# Shaping a nanobody interface against ribosomal protein L29

The starting design was a 117-residue nanobody modelled against a largely helical surface of the 50S ribosomal protein L29 from Kordia.

Target sequence: MIKQEDIQTMGKVELRRMLFGISRKEARIVMNTVIADCRKISEVEAKKRKLILRHEVLKVLDFFGFEVE

Starting nanobody: EVQLVESGGGLVQPGGSLTLSCAASGFLLSKNLVAWYRQAPGKKRELVAFISRGGEINYMDSVKGRFTISRDNAKNSVYLQMNSLRAEDTAVYYCAALIRTLDGLSWGQGTLVTVSS

Modelled complex:
Amino acid sequence: MIKQEDIQTMGKVELRRMLFGISRKEARIVMNTVIADCRKISEVEAKKRKLILRHEVLKVLDFFGFEVE
Amino acid sequence: EVQLVESGGGLVQPGGSLTLSCAASGFLLSKNLVAWYRQAPGKKRELVAFISRGGEINYMDSVKGRFTISRDNAKNSVYLQMNSLRAEDTAVYYCAALIRTLDGLSWGQGTLVTVSS
């Protein structure tokens, strides 16, 4: 269970650490898909971003089944 | 309207095989990340496999080498070929897509897979 207060805009590396049991490849693919969709940019452009916004973090957590309180 | 429909579940003996299908309407599966999840009784829903828009494929470790995800764009469908089935694979299997215009994942109704002698 992840607390709401721990969810903020963060780096991709920081979010990957929160995704216990998820490989680097899986996390990267989903993070970049979410970034591309939320910001309406290409996945190529999404790969260049280092930060993932709070609302995007929530979508990544939901995809992998992490619960947020 | 966005709709995902799973099919192909059933009763199978350990070591057997099943192919699950996920057909989409209202959007193109080729334009979206598509995932299979499963939920066993009394357990949380878990990710099984996914295929990215670019065709990159990932599996959970317990199904690697036994399960294969594939996409047929002409039929707007995604498949999960399940081989060497075990009792622990018993679950309701869900197809889901990560779609830009929706708040989160779009889910199908699920199809039951029972692995029992």

Numbering runs sequentially along each chain, without an antibody scheme. Binder residues L33, A35, L47, F50 and L105 gathered around target F63, whose backbone formed a hydrogen bond with binder Y37. CDR2 lay along target K25 to V30, while binder R53, R100 and D103 supplied salt bridges.

Every structure and every effect on binding here was computed, not measured. Each step applied one or more swaps to the incumbent, the best design so far.

## Around target F63 and the CDR2 face

Step 1 combined F to R at position 50, N to W at position 58 and G to Y at position 104. Binder F50 had rested against target E26, I29, V30 and F63, N58 had met K25 and E26, and G104 had grazed K59. With these swaps applied, contact with the target was expected to weaken sharply. No reliable bound structure emerged, and the start remained the incumbent. Burying a charge at position 50 may have been costly, but no swap was isolated.

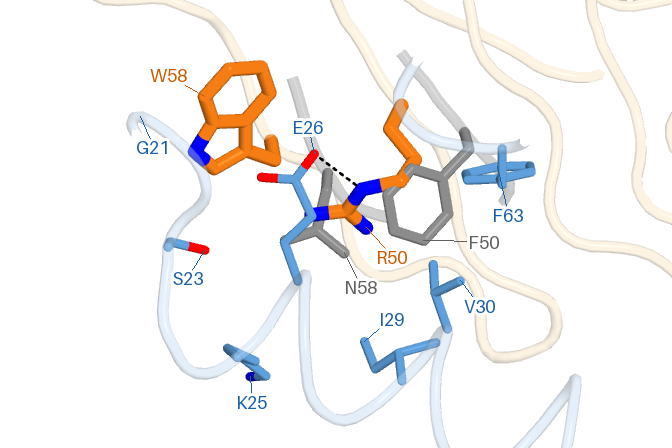
F to R at position 50 and N to W at position 58, with old side chains gray, new ones orange and target residues, including K25, E26, I29 and F63, blue. Here and below, any dashes link polar atoms that lie close in one sampled model; the text counts only contacts that most of the models share.

Step 2 swapped A to L at position 35, where the CDR1 alanine had touched target F63. The swap greatly weakened predicted binding and was dropped. The binder could not be placed with confidence, perhaps because leucine needed more room than the space beside F63 allowed.

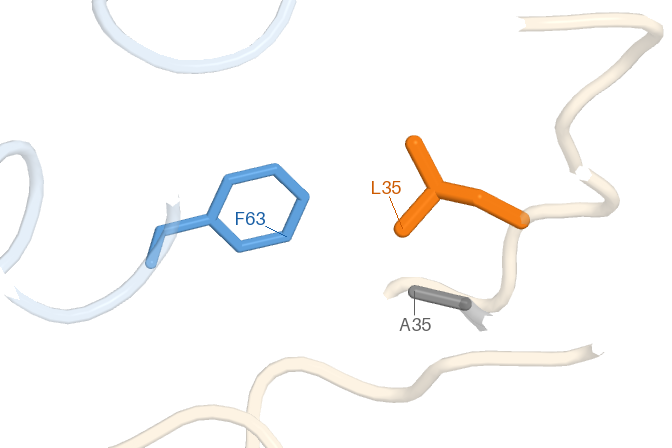
A to L at position 35, beside target F63.

Step 3 swapped R to Q at position 53, whose CDR2 arginine had formed salt bridges with target D37 and E43. Given this swap, modelled binding dropped, and the incumbent stayed. The bound arrangement was uncertain, but a neutral amide was probably a poor substitute for a positive charge facing two acids.

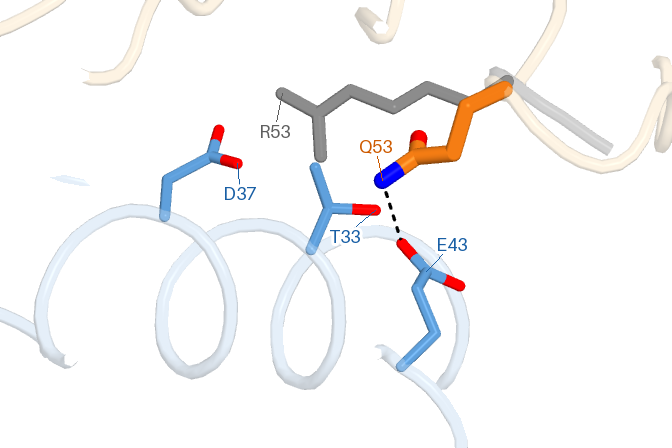
R to Q at position 53, with target T33, D37 and E43.

Step 4 combined L to F at position 33, F to Y at position 50 and L to F at position 105. All three original residues had contacted target F63, with binder L33 also reaching T33. Placed in the incumbent, the swaps shifted predicted binding very unfavorably and were discarded. No dependable complex resulted. Each side chain had grown, so together they may have crowded the target's ring.

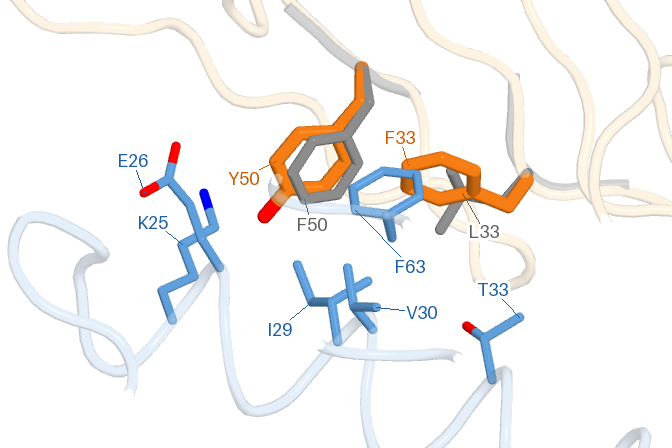
F to Y at position 50 and L to F at position 33, laid onto the earlier design's pose near target I29, V30, T33 and F63.

Step 5 joined F to Y at position 50, R to Y at position 53 and G to Y at position 104. The old residues had respectively covered the target's nonpolar patch, paired with D37 and E43, and brushed K59. Binding afterward, as predicted, was much reduced, and the incumbent held. With no trustworthy structure, the lost charge and the added bulk were both plausible causes.

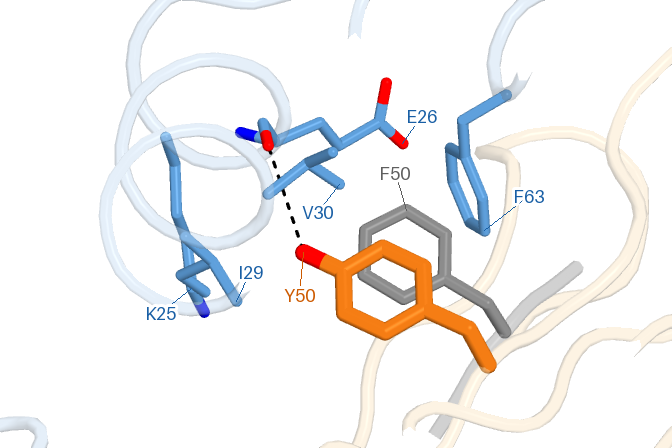
F to Y at position 50, among target E26, I29, V30 and F63.

Step 6 combined S to E at position 52, R to K at position 53 and R to K at position 100. Binder S52 had lightly touched target I29, both arginines had paired with D37, and R53 also with E43. With these swaps, binding was expected to weaken, so none was kept. Binder E52 leaned on target I29, and E56 turned from I29 to pair with K25. Binder K53 retained both salt bridges, but K100 touched D37 without forming one. That loss, or the extra acid, may have outweighed the gains.

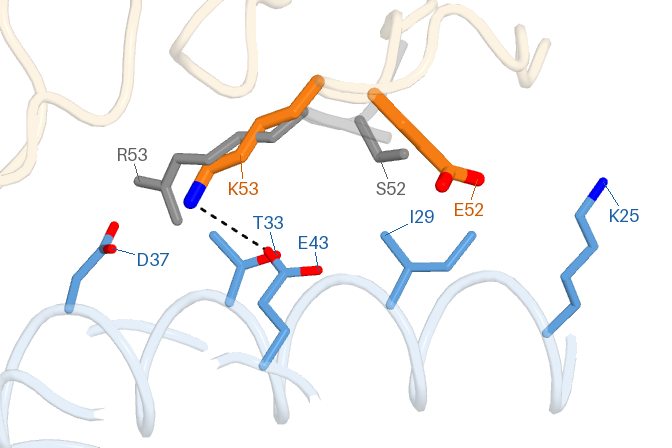
R to K at position 53 and S to E at position 52, with target I29, D37 and E43.

Step 7 combined A to V at position 35, E to V at position 56 and L to S at position 102. Binder A35 had met target F63 and E56 had met I29, while L102 had no steady partner. The set severely weakened computed binding and was dropped. No convincing complex formed. Crowding at position 35 would agree with step 2, though the other swaps could have contributed.

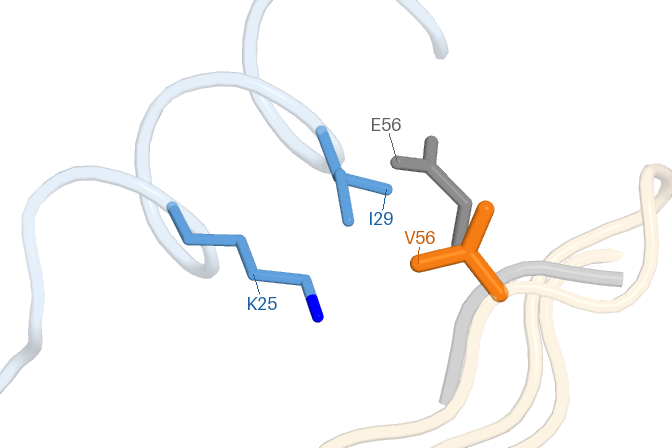
E to V at position 56, near target K25 and I29.

Step 8 swapped S to L at position 52, where serine had only skimmed target I29. Given this swap, predicted binding fell steeply, and serine stayed. The binder's placement became unreliable, suggesting that a light contact need not mean spare room.

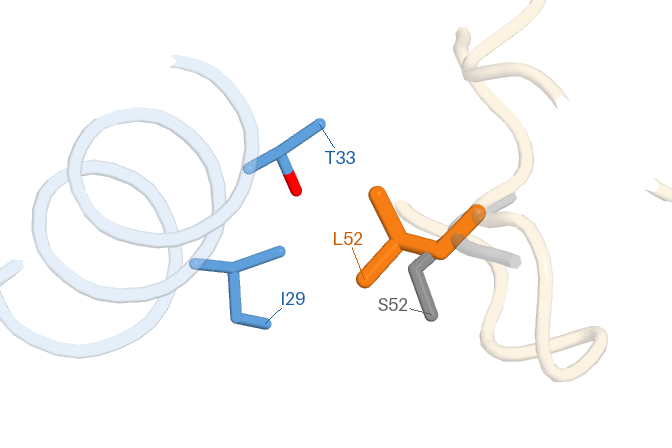
S to L at position 52, near target I29 and T33.

Step 9 combined S to V at position 52, N to L at position 58 and L to G at position 98. Binder S52 had grazed target I29, N58 had met K25 and E26, and L98 had brushed T33, V34 and D37. In the incumbent, these swaps shifted modelled binding unfavorably and were set aside. Binder V52 still only grazed target I29, L58 added I29, and I99 reached V34 and K59. However, G98 had no steady contact, F50 lost I29 and R100 lost D37. The new contacts apparently did not repay the displaced ones.

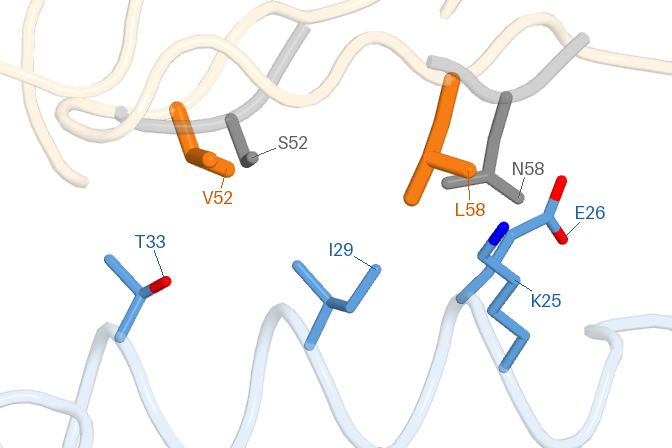
N to L at position 58 and S to V at position 52, with target K25, E26, I29 and T33.

Step 10 swapped L to G at position 33, where the CDR1 leucine had lain against target T33 and F63. Predicted binding after the swap was far lower, so leucine remained. No secure arrangement was found. Removing the side chain probably left a gap in the nonpolar contact and may have loosened the loop.

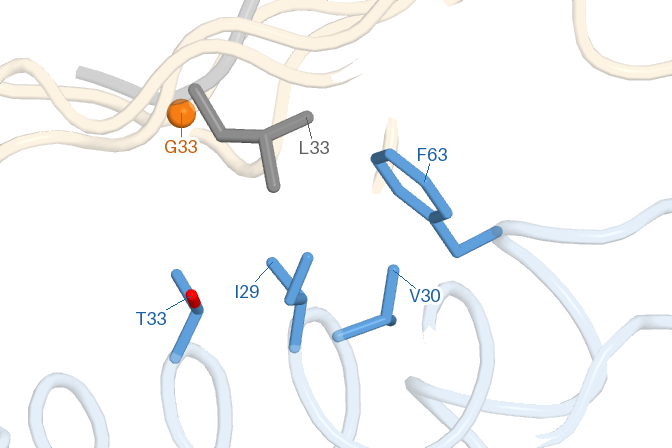
L to G at position 33, with target I29, V30, T33 and F63.

Step 11 swapped F to H at position 50, whose ring had spanned target E26, I29, V30 and F63. The swap weakened predicted binding and was not retained. Histidine kept only F63, although the backbone of binder T101 gained a hydrogen bond to target K59. The smaller, more polar ring seemed to cover this nonpolar patch less well.

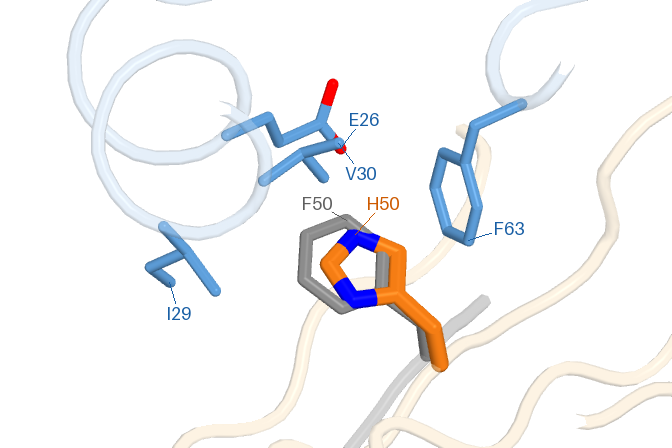
F to H at position 50, facing target E26, I29, V30 and F63.

## CDR3 and the surroundings of target D37

Step 12 combined L to N at position 33, Y to F at position 59 and R to P at position 100. Binder L33 had contacted target T33 and F63, Y59 had grazed E26, and R100 had paired with D37. With the three applied, contact was expected to weaken greatly, and the start remained the incumbent. The complex was too uncertain to read, but losing both a nonpolar side chain and a charge was a likely cause.

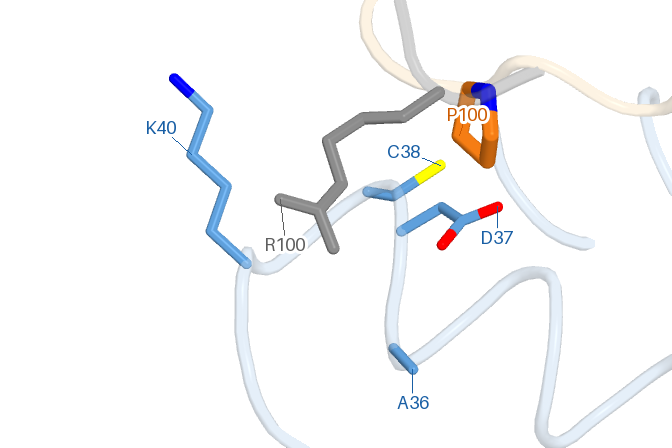
R to P at position 100, laid onto the earlier design's pose near target A36, D37, C38 and K40.

Step 13 swapped L to H at position 102, a CDR3 site without a steady target contact. The swap improved predicted binding, and the variant became the incumbent. Histidine had no steady partner either, though framework K44 now touched target E67. The local contacts did not explain the gain.

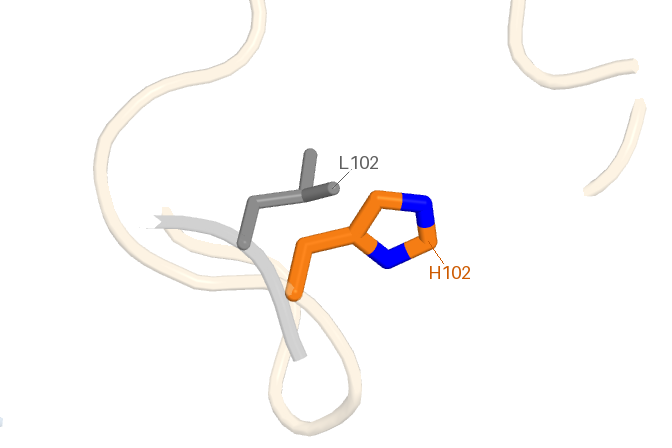
L to H at position 102, with no target residue close enough to draw.

Step 14 swapped L to R at position 98, where the incumbent's leucine had rested against target F63. Given this swap, computed binding rose, and R98 was carried forward with H102. Arginine lay against target V34 and formed a salt bridge with D37. It probably suited the site by offering both a hydrocarbon stem and a charged tip.

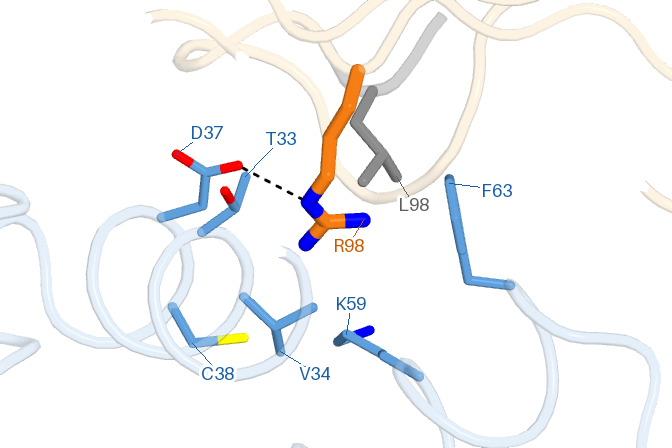
L to R at position 98, with target V34, D37, K59 and F63.

## CDR2 along target K25 to I29

Step 15 combined K to E at position 31, E to D at position 56 and N to G at position 58. In the incumbent, K31 of CDR1 had no steady partner, E56 had touched target K25 and I29, and N58 had touched E26. Together the swaps shifted predicted binding favorably, and all three were kept. Binder E31 remained unpartnered, D56 held target I29, and G58 scarcely reached E26. Target E26 lost binder M60 but gained a hydrogen bond with the Y59 backbone and a salt bridge with K64. Binder R100 lost a hydrogen bond to the backbone of target I41. Shorter side chains may have let CDR2 settle closer, but no single swap could be credited.

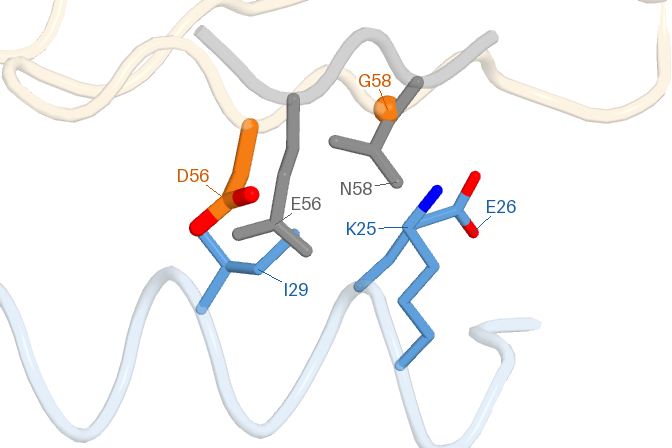
E to D at position 56 and N to G at position 58, with target K25, E26 and I29.

Step 16 swapped S to Y at position 52, where serine still brushed target I29. Modelled binding afterward was much reduced, and the incumbent stood. Tyrosine contacted target I29, T33 and E43 and hydrogen bonded to E43. These contacts did not explain the loss, though the ring's bulk may have strained the fit, in keeping with step 8.

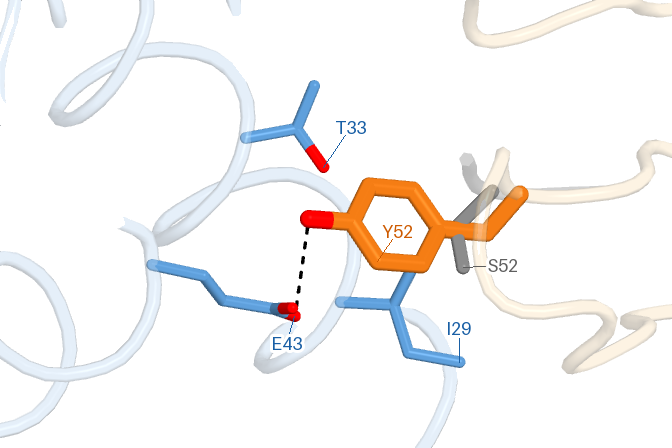
S to Y at position 52, with target I29, T33 and E43.

Step 17 swapped I to L at position 57, whose backbone had hydrogen bonded to target K25. With this swap, binding was expected to persist about unchanged, and the incumbent was retained. Leucine only grazed target K25 and I29, suggesting that the hydrogen bond had contributed little.

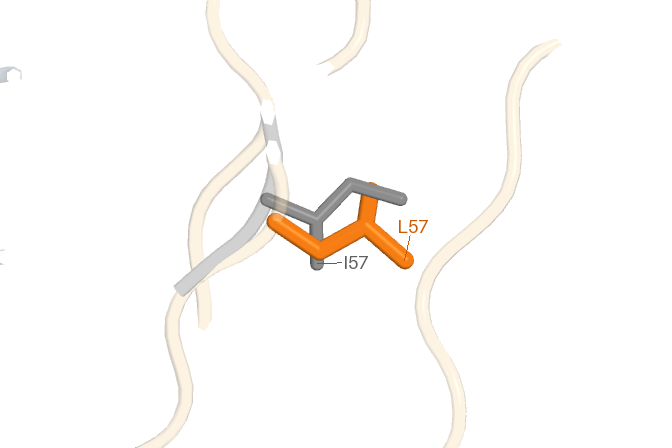
I to L at position 57, with no target residue near enough to be shown.

## The whole interface

The best design was the incumbent from step 15, carrying E31, D56, G58, R98 and H102. Its predicted binding was far better than the start's, and its interface was modelled with confidence.

Final sequence: EVQLVESGGGLVQPGGSLTLSCAASGFLLSENLVAWYRQAPGKKRELVAFISRGGDIGYMDSVKGRFTISRDNAKNSVYLQMNSLRAEDTAVYYCAARIRTHDGLSWGQGTLVTVSS

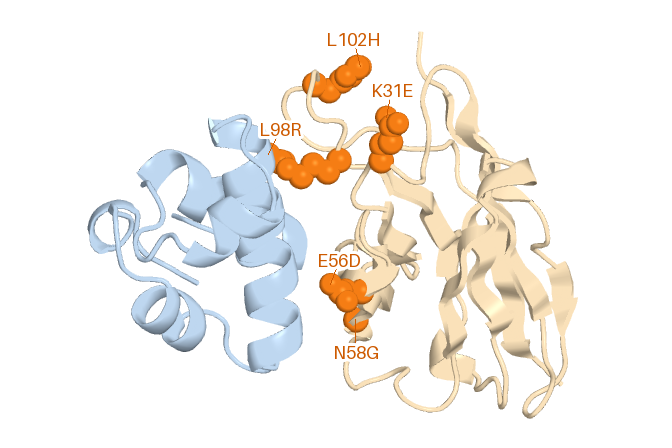
The final complex, with the target pale blue, the binder pale orange and side chains that differ from the start as orange spheres.

The predictions favored a close nonpolar fit around target F63 and the nearby I29, V30 and T33. On the binder, this meant leucine at 33, a small alanine at 35 and phenylalanine at 50, supported by the unvaried Y37 and L47. They also favored positive charge at target D37 and E43, with binder arginines at 53, 98 and 100 all reaching D37. Along target K25 to I29, the preferred combination had short side chains at binder positions 56 and 58, with the CDR2 backbone and K64 making polar contacts.

The computed outcomes argued against enlarging binder positions 35 or 52, stripping the side chain from 33, making 50 more polar or removing the charge at 53. Extra contacts alone were no assurance of better predicted binding.